# Nanobody replacements against HypA

The target is the hydrogenase maturation nickel metallochaperone HypA from a Chloroflexota bacterium.

Target sequence: MHEMRTAQRLVDEAVELMAEERAECVTDIEVVLDSAARLTADSVRQQFEVAAHGTPAEGAALHVRLAPGRYWCVDCTFEFSSLAPCGGACPRCGRRVLSLDGEAAAHVVAIGVAAP

Starting nanobody, numbered sequentially along the chain: QVQLQESGGGLVQPGGSLRLSCSASGSFFILNKLGWYRQALGKQRELVANISSRGNTNYIDSVKGRFTISRDNAKNMVYLQMNSLKPEDTAVYFCNAKWRPFGGGTKLISYWGQGTQVTVSS

Predicted complex (target, then binder):
């Protein structure tokens, strides 16, 4: 997962969420990075600054924290979280699991906006 | 810091029901507005329902009469009871909470969960 692609997606999501609030600028973005993504908070912040230039998210404070990856066991039909790097086994049955965060290494969990 | 976590999604046949739950951890205040949004593949996230701190509810037309939002302020929970589900209800459902910080001027903080998948298919 490349930092610029992640950063661009975060900008796009923040601006979309800002529009849902009918606001004009984003002041803060709180982001959770999947621990399995092999990205660092610093690398994402650096690329975010580049990606946000010229957008309503320019200059927004980016707050990044790491969290366990989310997974689904098809056989046991339940969702769980894991810090294990590979996330390769269901804790109940030991079989392979699907990553629920596989394409998105980072998730916006909060935005601050200037209210009307 | 407020953190939202959804649960209760899954696969269901048309006409079936699901109950979504969302827990809000880390809040010392009654959140101003709690709600559910959904995002179908390839579409923009859209409001489904919200409920104010006073209990006033709002729904989009396509779910009125089928979905019921409720909140439990003592447990910091919000729920979405979804009945008579249709294939067009298939989406990732996101919990949302809105907070205007005391003394924060015009600032609005909008918190989001990571979403739970709801799939309605025969």
């Amino acid at each position: 997962m490349h930092e610029m692609r992640t950063a661009q997606r975060l900008v796009d999501e923040a601006v979309e969420l800002m529009a849902e609030e009918r606001a004009e600028c984003v002041t803060d973005i709180e982001v959770v990075l999947d621990s399995a993504a092999r990205l660092t908070a610093d690398s994402v912040r650096q690329q975010f600054e580049v990606a946000a230039h010229g957008t309503p998210a320019e200059g927004a404070a980016l707050h990044v924290r790491l969290a366990p990856g989310r997974y689904w066991c098809v056989d046991c039909t339940f969702e769980f979280s894991s810090l294990a790097p590979c996330g390769g086994a269901c804790p109940r049955c030991g079989r392979r699991v699907l990553s629920l965060d596989g394409e998105a290494a980072a998730h916006v969990v909060a935005i601050g906006v200037a209210a009307p | 810091q407020v953190q939202l976590q959804e649960s209760g999604g899954g696969l269901v046949q048309p006409g079936g029901s699901l109950r979504l739950s969302c827990s809000a951890s880390g809040s010392f205040f009654i959140l101003n507005k709690l709600g559910w949004y959904r995002q179908a593949l390839g579409k923009q996230r859209e409001l489904v329902a919200n409920i104010s701190s006073r209990g006033n509810t709002n729904y989009i037309d396509s779910v009125k009469g089928r979905f019921t939002i409720s909140r439990d302020n003592a447990k910091n929970m919000v729920y979405l009871q979804m009945n008579s589900l249709k294939p067009e209800d298939t989406a990732v459902y996101f919990c949302n909470a809105k907070w205007r910080p005391f003394g924060g001027g015009t600032k609005l903080i909008s918190y989001w969960g990571q979403g739970t998948q709801v799939t309605v298919s025969s």

The structures and binding effects described here are predictions, presumably reasonable ones, and none has been measured.

## CDR3 and the target's strand

The first variant is R100S, replacing a CDR3 arginine that only grazes the target's A115. By the model, it is about as likely to bind as the starting design, which remains the running best. The serine finds no lasting partner, and the nanobody's Q114 loses contact with the target's R70. The arginine seems to contribute little in this setting.

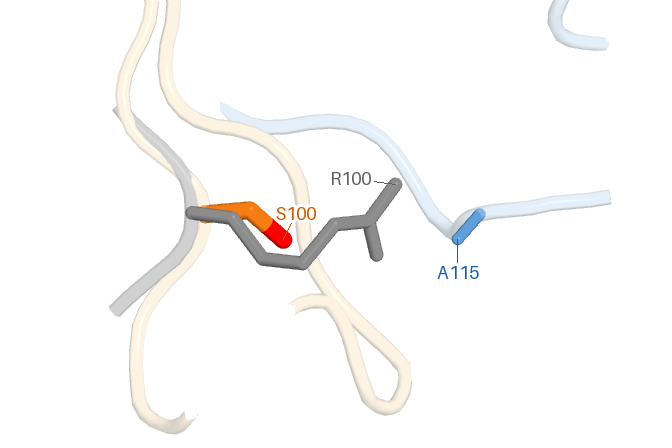
R100S beside the target's A115, with the old side chain in gray, the new one in orange and target residues in blue. The close-ups each come from a single predicted structure, whose polar contacts are dashed; the discussion ignores those that don't recur across predictions.

I109F replaces a CDR3 isoleucine in faint contact with the target's strand residues I111 and G112. The model finds this variant more likely to bind, and it becomes the running best. F109 lies against the target's D28 and G112. Glycine has no side chain, so the ring probably covers an exposed patch that isoleucine fills poorly.

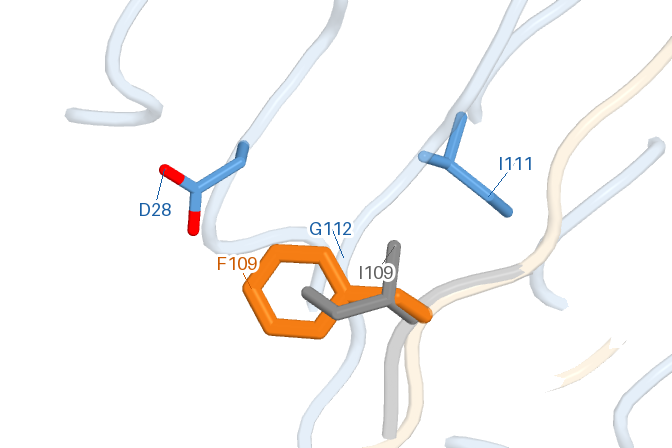
I109F with the target's D28, I111 and G112.

Two positions along, Y111I replaces the tyrosine resting on the target's A110. Binding becomes far less likely by the model, and the tyrosine stays. No reliable placement of the nanobody emerges, so new contacts cannot be read. A broad ring may cover the small alanine in a way that a short, branched side chain cannot.

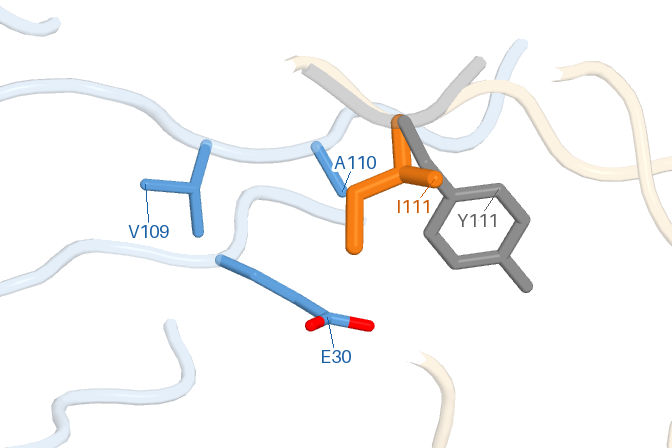
Y111I, overlaid on the earlier design's pose, with the target's E30, V109 and A110.

## The helix face around E21

L108Y+S110D changes the CDR3 side facing the target's helix. L108 touches the target's E21 and V113, while S110 hydrogen-bonds to E21. Their backbones pair with the target's V113 and I111, respectively. The variant is far less likely to bind, by the model, and is dropped. Its pose is uncertain, but aspartate would bring a negative charge close to E21, making repulsion a reasonable suspect.

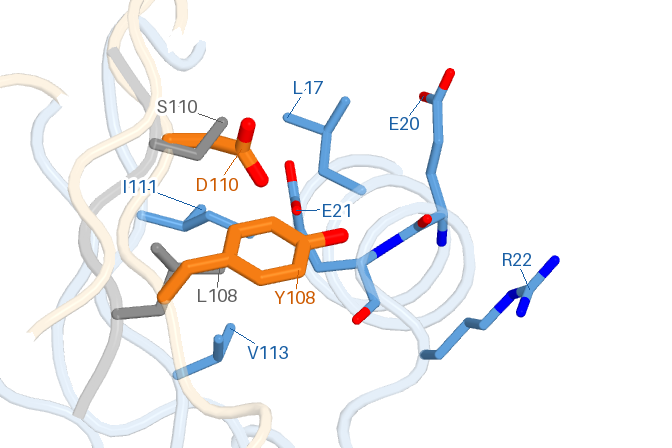
L108Y+S110D, overlaid on the earlier design's pose, with the target's L17, E20, E21, R22, I111 and V113.

Next comes L108Y alone, replacing the same leucine against the target's E21 and V113. The predicted likelihood of binding is essentially unchanged, and the running best keeps leucine. Tyrosine preserves these contacts and adds a hydrogen bond to E21, without evident benefit. Since the ring is tolerated, the previous loss points to S110D, at least alongside Y108.

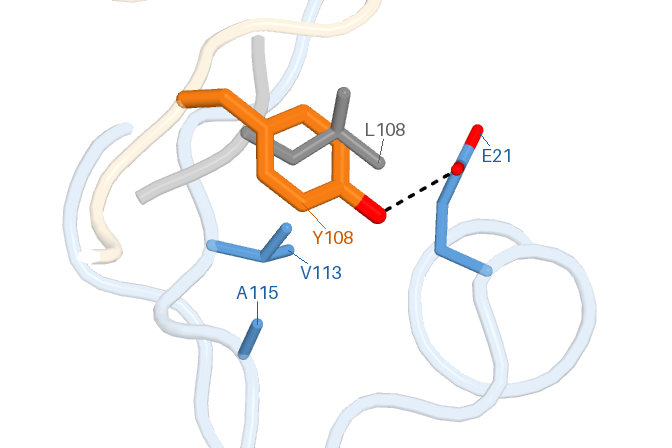
L108Y with the target's E21, V113 and A115.

N32D+S110R pairs a replacement in CDR1, where N32 has no persistent target contact, with another of the serine bonded to the target's E21. This variant is more likely to bind according to the model, and both replacements enter the running best. R110 keeps the backbone bond, forms a salt bridge with E21 and lies against the target's L17, which the nanobody's W112 no longer touches. D32 stays off the interface. A long, positive side chain plausibly suits this acidic helix, although neither replacement is tested alone.

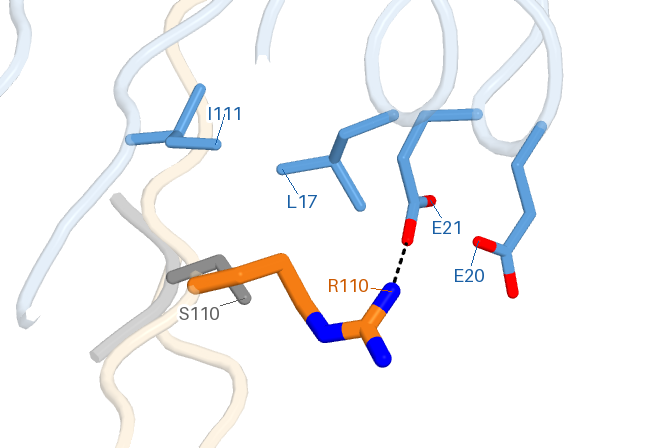
S110R with the target's L17, E20, E21 and I111.

## The CDR3 stretch from 106 to 111

In T106R+L108V, the outgoing threonine touches the target's A115 and hydrogen-bonds to its backbone, and the leucine contacts the target's E21 and V113. The model rates binding far less likely, so neither is kept. The complex is too uncertain to inspect. Valine may be too short to reach the helix, or arginine may fit poorly near A115.

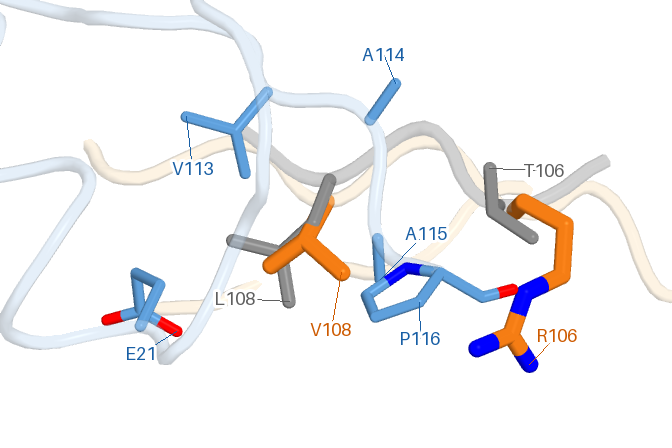
T106R+L108V with the target's E21, V113, A114, A115 and P116.

K107L+F109L+R110N+Y111F replaces the lysine that touches the target's T27 and forms a salt bridge with D28. It also alters the rings over the target's G112 and A110 and the arginine paired with E21. Predicted binding is much less likely, and the running best stands. With no dependable pose, blame cannot be assigned, though removing positive charges from beside both acidic residues could be costly.

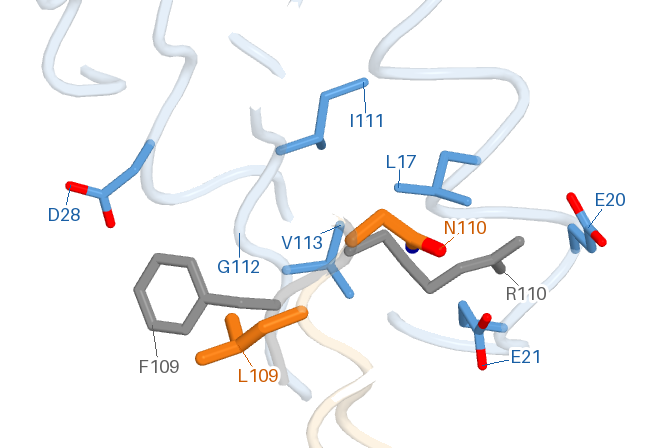
R110N and F109L, overlaid on the earlier design's pose, with the target's L17, E20, E21, D28, I111, G112 and V113.

K107I changes only the lysine beside the target's T27 and D28. By the model, this is enough to make binding far less likely, and lysine is retained. The nanobody has no clear position on the target. Isoleucine can offer hydrophobic contact but cannot pair with D28, suggesting that the salt bridge matters.

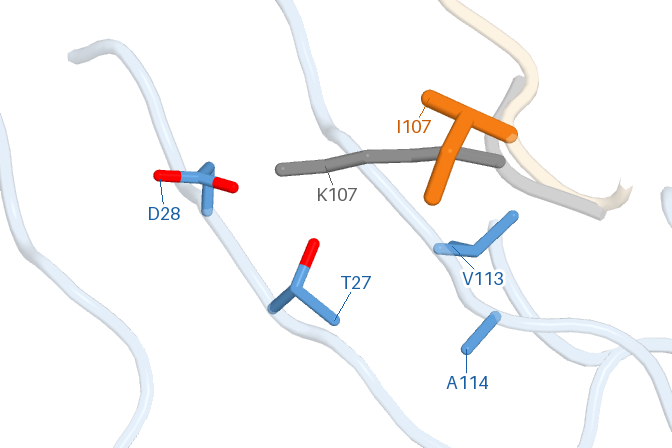
K107I with the target's T27, D28, V113 and A114.

K107D puts an acid in place of that same partner of the target's D28. It too is far less likely to bind in the model and is set aside. The pose is again unresolved. Repulsion from D28 may contribute, but the simplest explanation covering both isoleucine and aspartate is the missing positive charge.

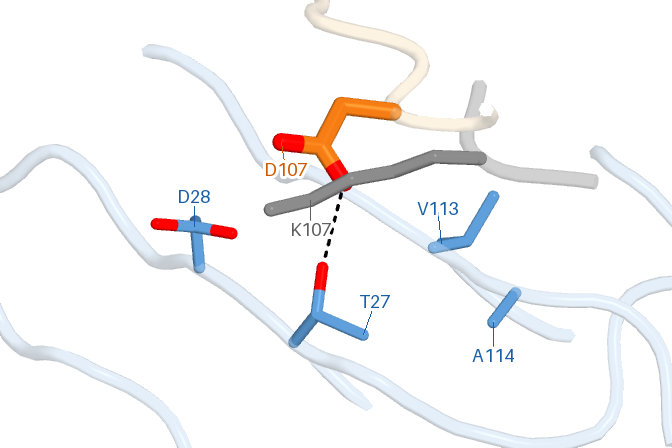
K107D with the target's T27, D28, V113 and A114.

K107G+L108P+F109A+R110D rewrites the residues that contact the target's T27 and D28, V113, G112, and L17 and E21. The modelled likelihood of binding falls sharply, and nothing is carried forward. There is no trustworthy pose, and several causes are plausible. Proline lacks the backbone NH used in strand pairing, glycine and alanine give up contact surface, and aspartate would face the acidic helix.

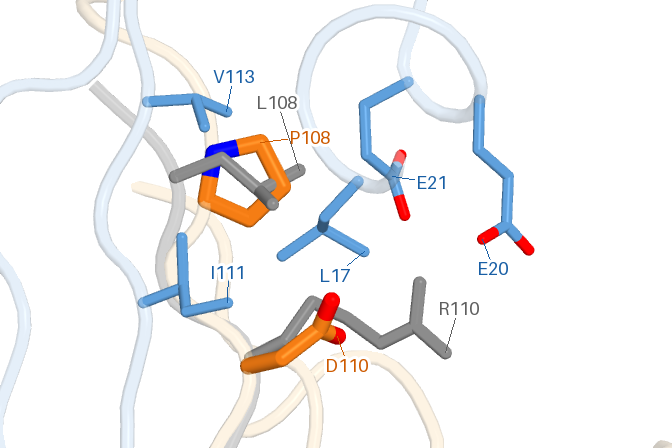
R110D and L108P, overlaid on the earlier design's pose, with the target's L17, E20, E21, I111 and V113.

K107R+F109W enlarges the lysine at the target's T27 and D28 and the phenylalanine over D28 and G112. The variant is less likely to bind, by the model, and is not adopted. Yet R107 keeps the salt bridge and adds a hydrogen bond to T27, while W109 also reaches the target's I111. Farther away, the nanobody's Q114 loses contact with the target's R70. These contacts do not readily explain the decline, though two bulky neighbors may crowd D28.

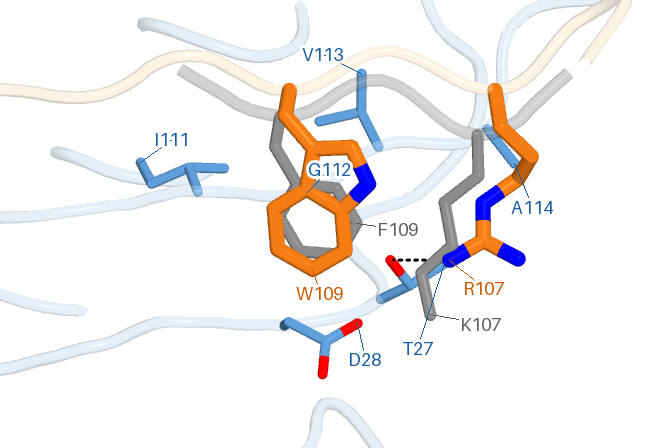
K107R+F109W with the target's T27, D28, I111, G112, V113 and A114.

R110L+Y111I replaces the arginine against the target's L17 and E21 and the tyrosine on its A110. The model makes binding far less likely, leaving the running best unchanged, and offers no credible placement. Leucine cannot form the salt bridge, but Y111I already causes a large loss alone, so little can be concluded about R110L.

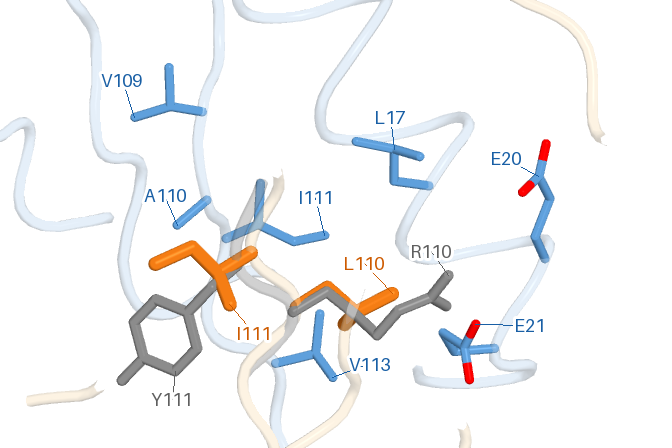
R110L+Y111I with the target's L17, E20, E21, V109, A110, I111 and V113.

T106I+L108I+F109L+Y111L puts aliphatic side chains at the positions touching the target's A115, V113, G112 and A110. This variant is also much less likely to bind by the model and is discarded. Its contacts cannot be established. Both salt-bridging residues in this stretch remain, so charge seems insufficient, and the shapes of the other side chains, perhaps especially the rings, appear to matter.

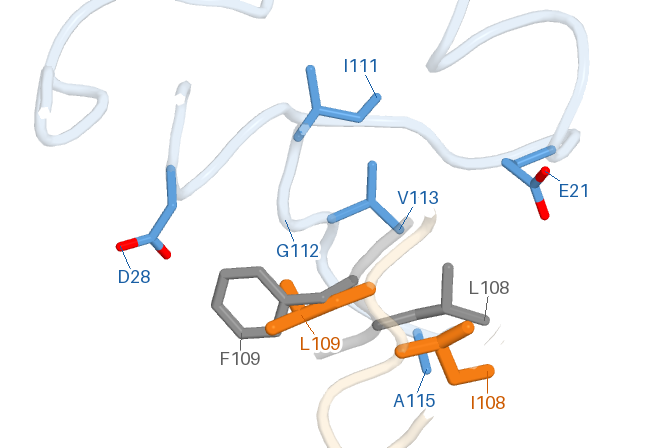
L108I and F109L with the target's E21, D28, I111, G112, V113 and A115.

K107A+R110S replaces the partners of the target's D28 and E21 with small residues. Binding is predicted to be far less likely, so both basic residues stay. A107 merely brushes the target's V113, and the nanobody's T106 loses its hydrogen bond to A115. S110 hydrogen-bonds to E21, and the nanobody's W112 regains the target's L17. Since earlier running bests tolerate serine at 110, the lost D28 salt bridge is probably a substantial part of the cost.

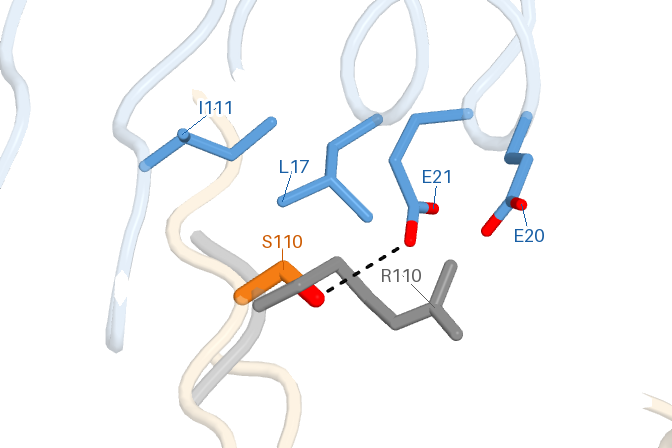
R110S with the target's L17, E20, E21 and I111.

## CDR1 and the helix side of CDR3

I30N+L34M+K98D+L108F changes two CDR1 residues with no regular target contact, a lysine that forms a salt bridge with the target's E21, and the leucine against E21 and V113. By the model, the variant is more likely to bind, and it becomes the running best with all four replacements.

F108 keeps the leucine's contacts and also reaches the target's L17. N30, M34 and D98 make no lasting target contact, but the nanobody's R100 now pairs with E21, and R110 bridges to both E20 and E21. In the framework, R45 hydrogen-bonds to the backbone of the target's V108 and W112 touches that residue, while Q114 loses some contact with the target's R70. Fuller packing against the helix and rearranged salt bridges may both help, but no single replacement can be credited.

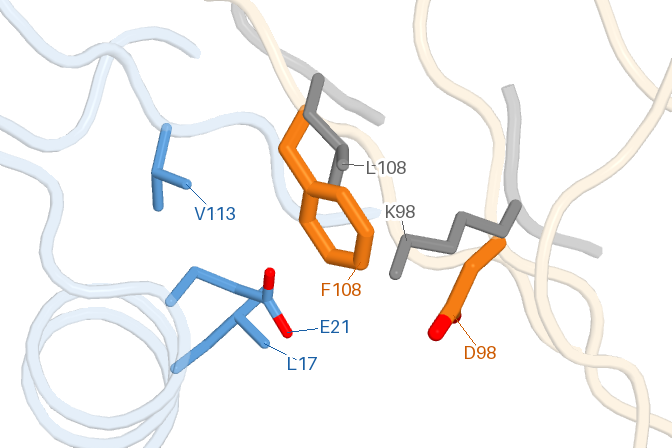
L108F and K98D with the target's L17, E21 and V113.

F108L+R110S restores the starting residues where phenylalanine touches the target's L17, E21 and V113 and arginine meets L17, E20 and E21. The model judges this far less likely to bind, and it is not kept. The pose shifts. L108 holds only V113, and S110 hydrogen-bonds to E21. The nanobody loses the R100 salt bridge, the R45 hydrogen bond and T106's packing against A115, though Y37 and W112 now touch the target's E20 and L17. With K98 already gone, the helix side probably depends heavily on F108, R110 or both.

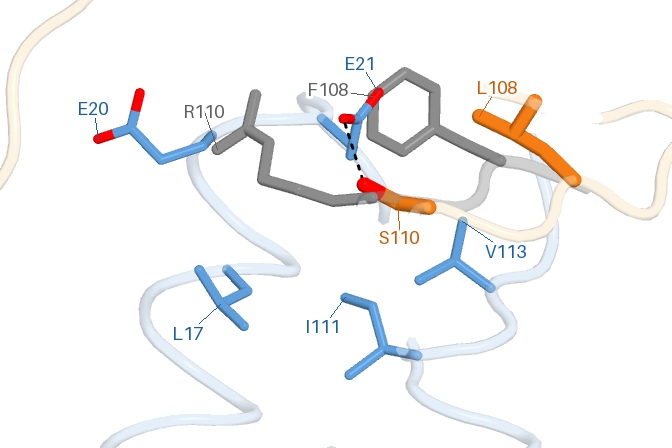
F108L+R110S with the target's L17, E20, E21, I111 and V113.

## The whole interface

The best design overall carries I30N+N32D+L34M+K98D+L108F+I109F+S110R. By the model, it is far more likely to bind than the starting nanobody, and its interface is predicted with confidence.

Final sequence: QVQLQESGGGLVQPGGSLRLSCSASGSFFNLDKMGWYRQALGKQRELVANISSRGNTNYIDSVKGRFTISRDNAKNMVYLQMNSLKPEDTAVYFCNADWRPFGGGTKFFRYWGQGTQVTVSS

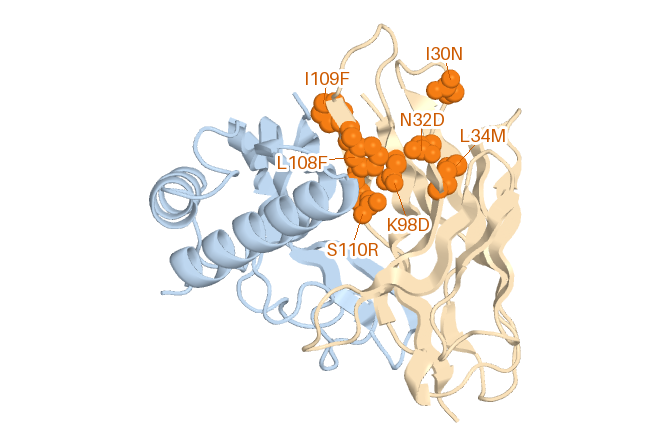
The final complex, with the target in pale blue, the nanobody in pale orange and side chains that differ from the start as orange spheres.

The predictions favor a binder that runs alongside the target's strand, with the backbones of T106, F108, R110 and W112 hydrogen-bonded to the target's A115, V113, I111 and V109. The framework extends this surface, with L11 on the target's T77, V92 on L100, F94 on H107, and Q117 on W72 and L100, although these positions are never varied.

On one side of the paired strand, the predictions favor lysine at 107 for the target's D28, phenylalanine at 109 over G112, and tyrosine at 111 over A110. Each of these preferences has support from a single replacement. On the helix side, they favor phenylalanine at 108 against the target's L17 and V113, and arginine at 110 beside E20 and E21, with R100 also reaching E21. That evidence comes from combined replacements, and the separate value of the CDR1 changes and K98D is unknown.

The predictions argue against removing the positive charge at 107, placing an acid at 110, exchanging Y111 for isoleucine, or enlarging 107 and 109 together. Proline in the paired strand is best avoided on chemical grounds.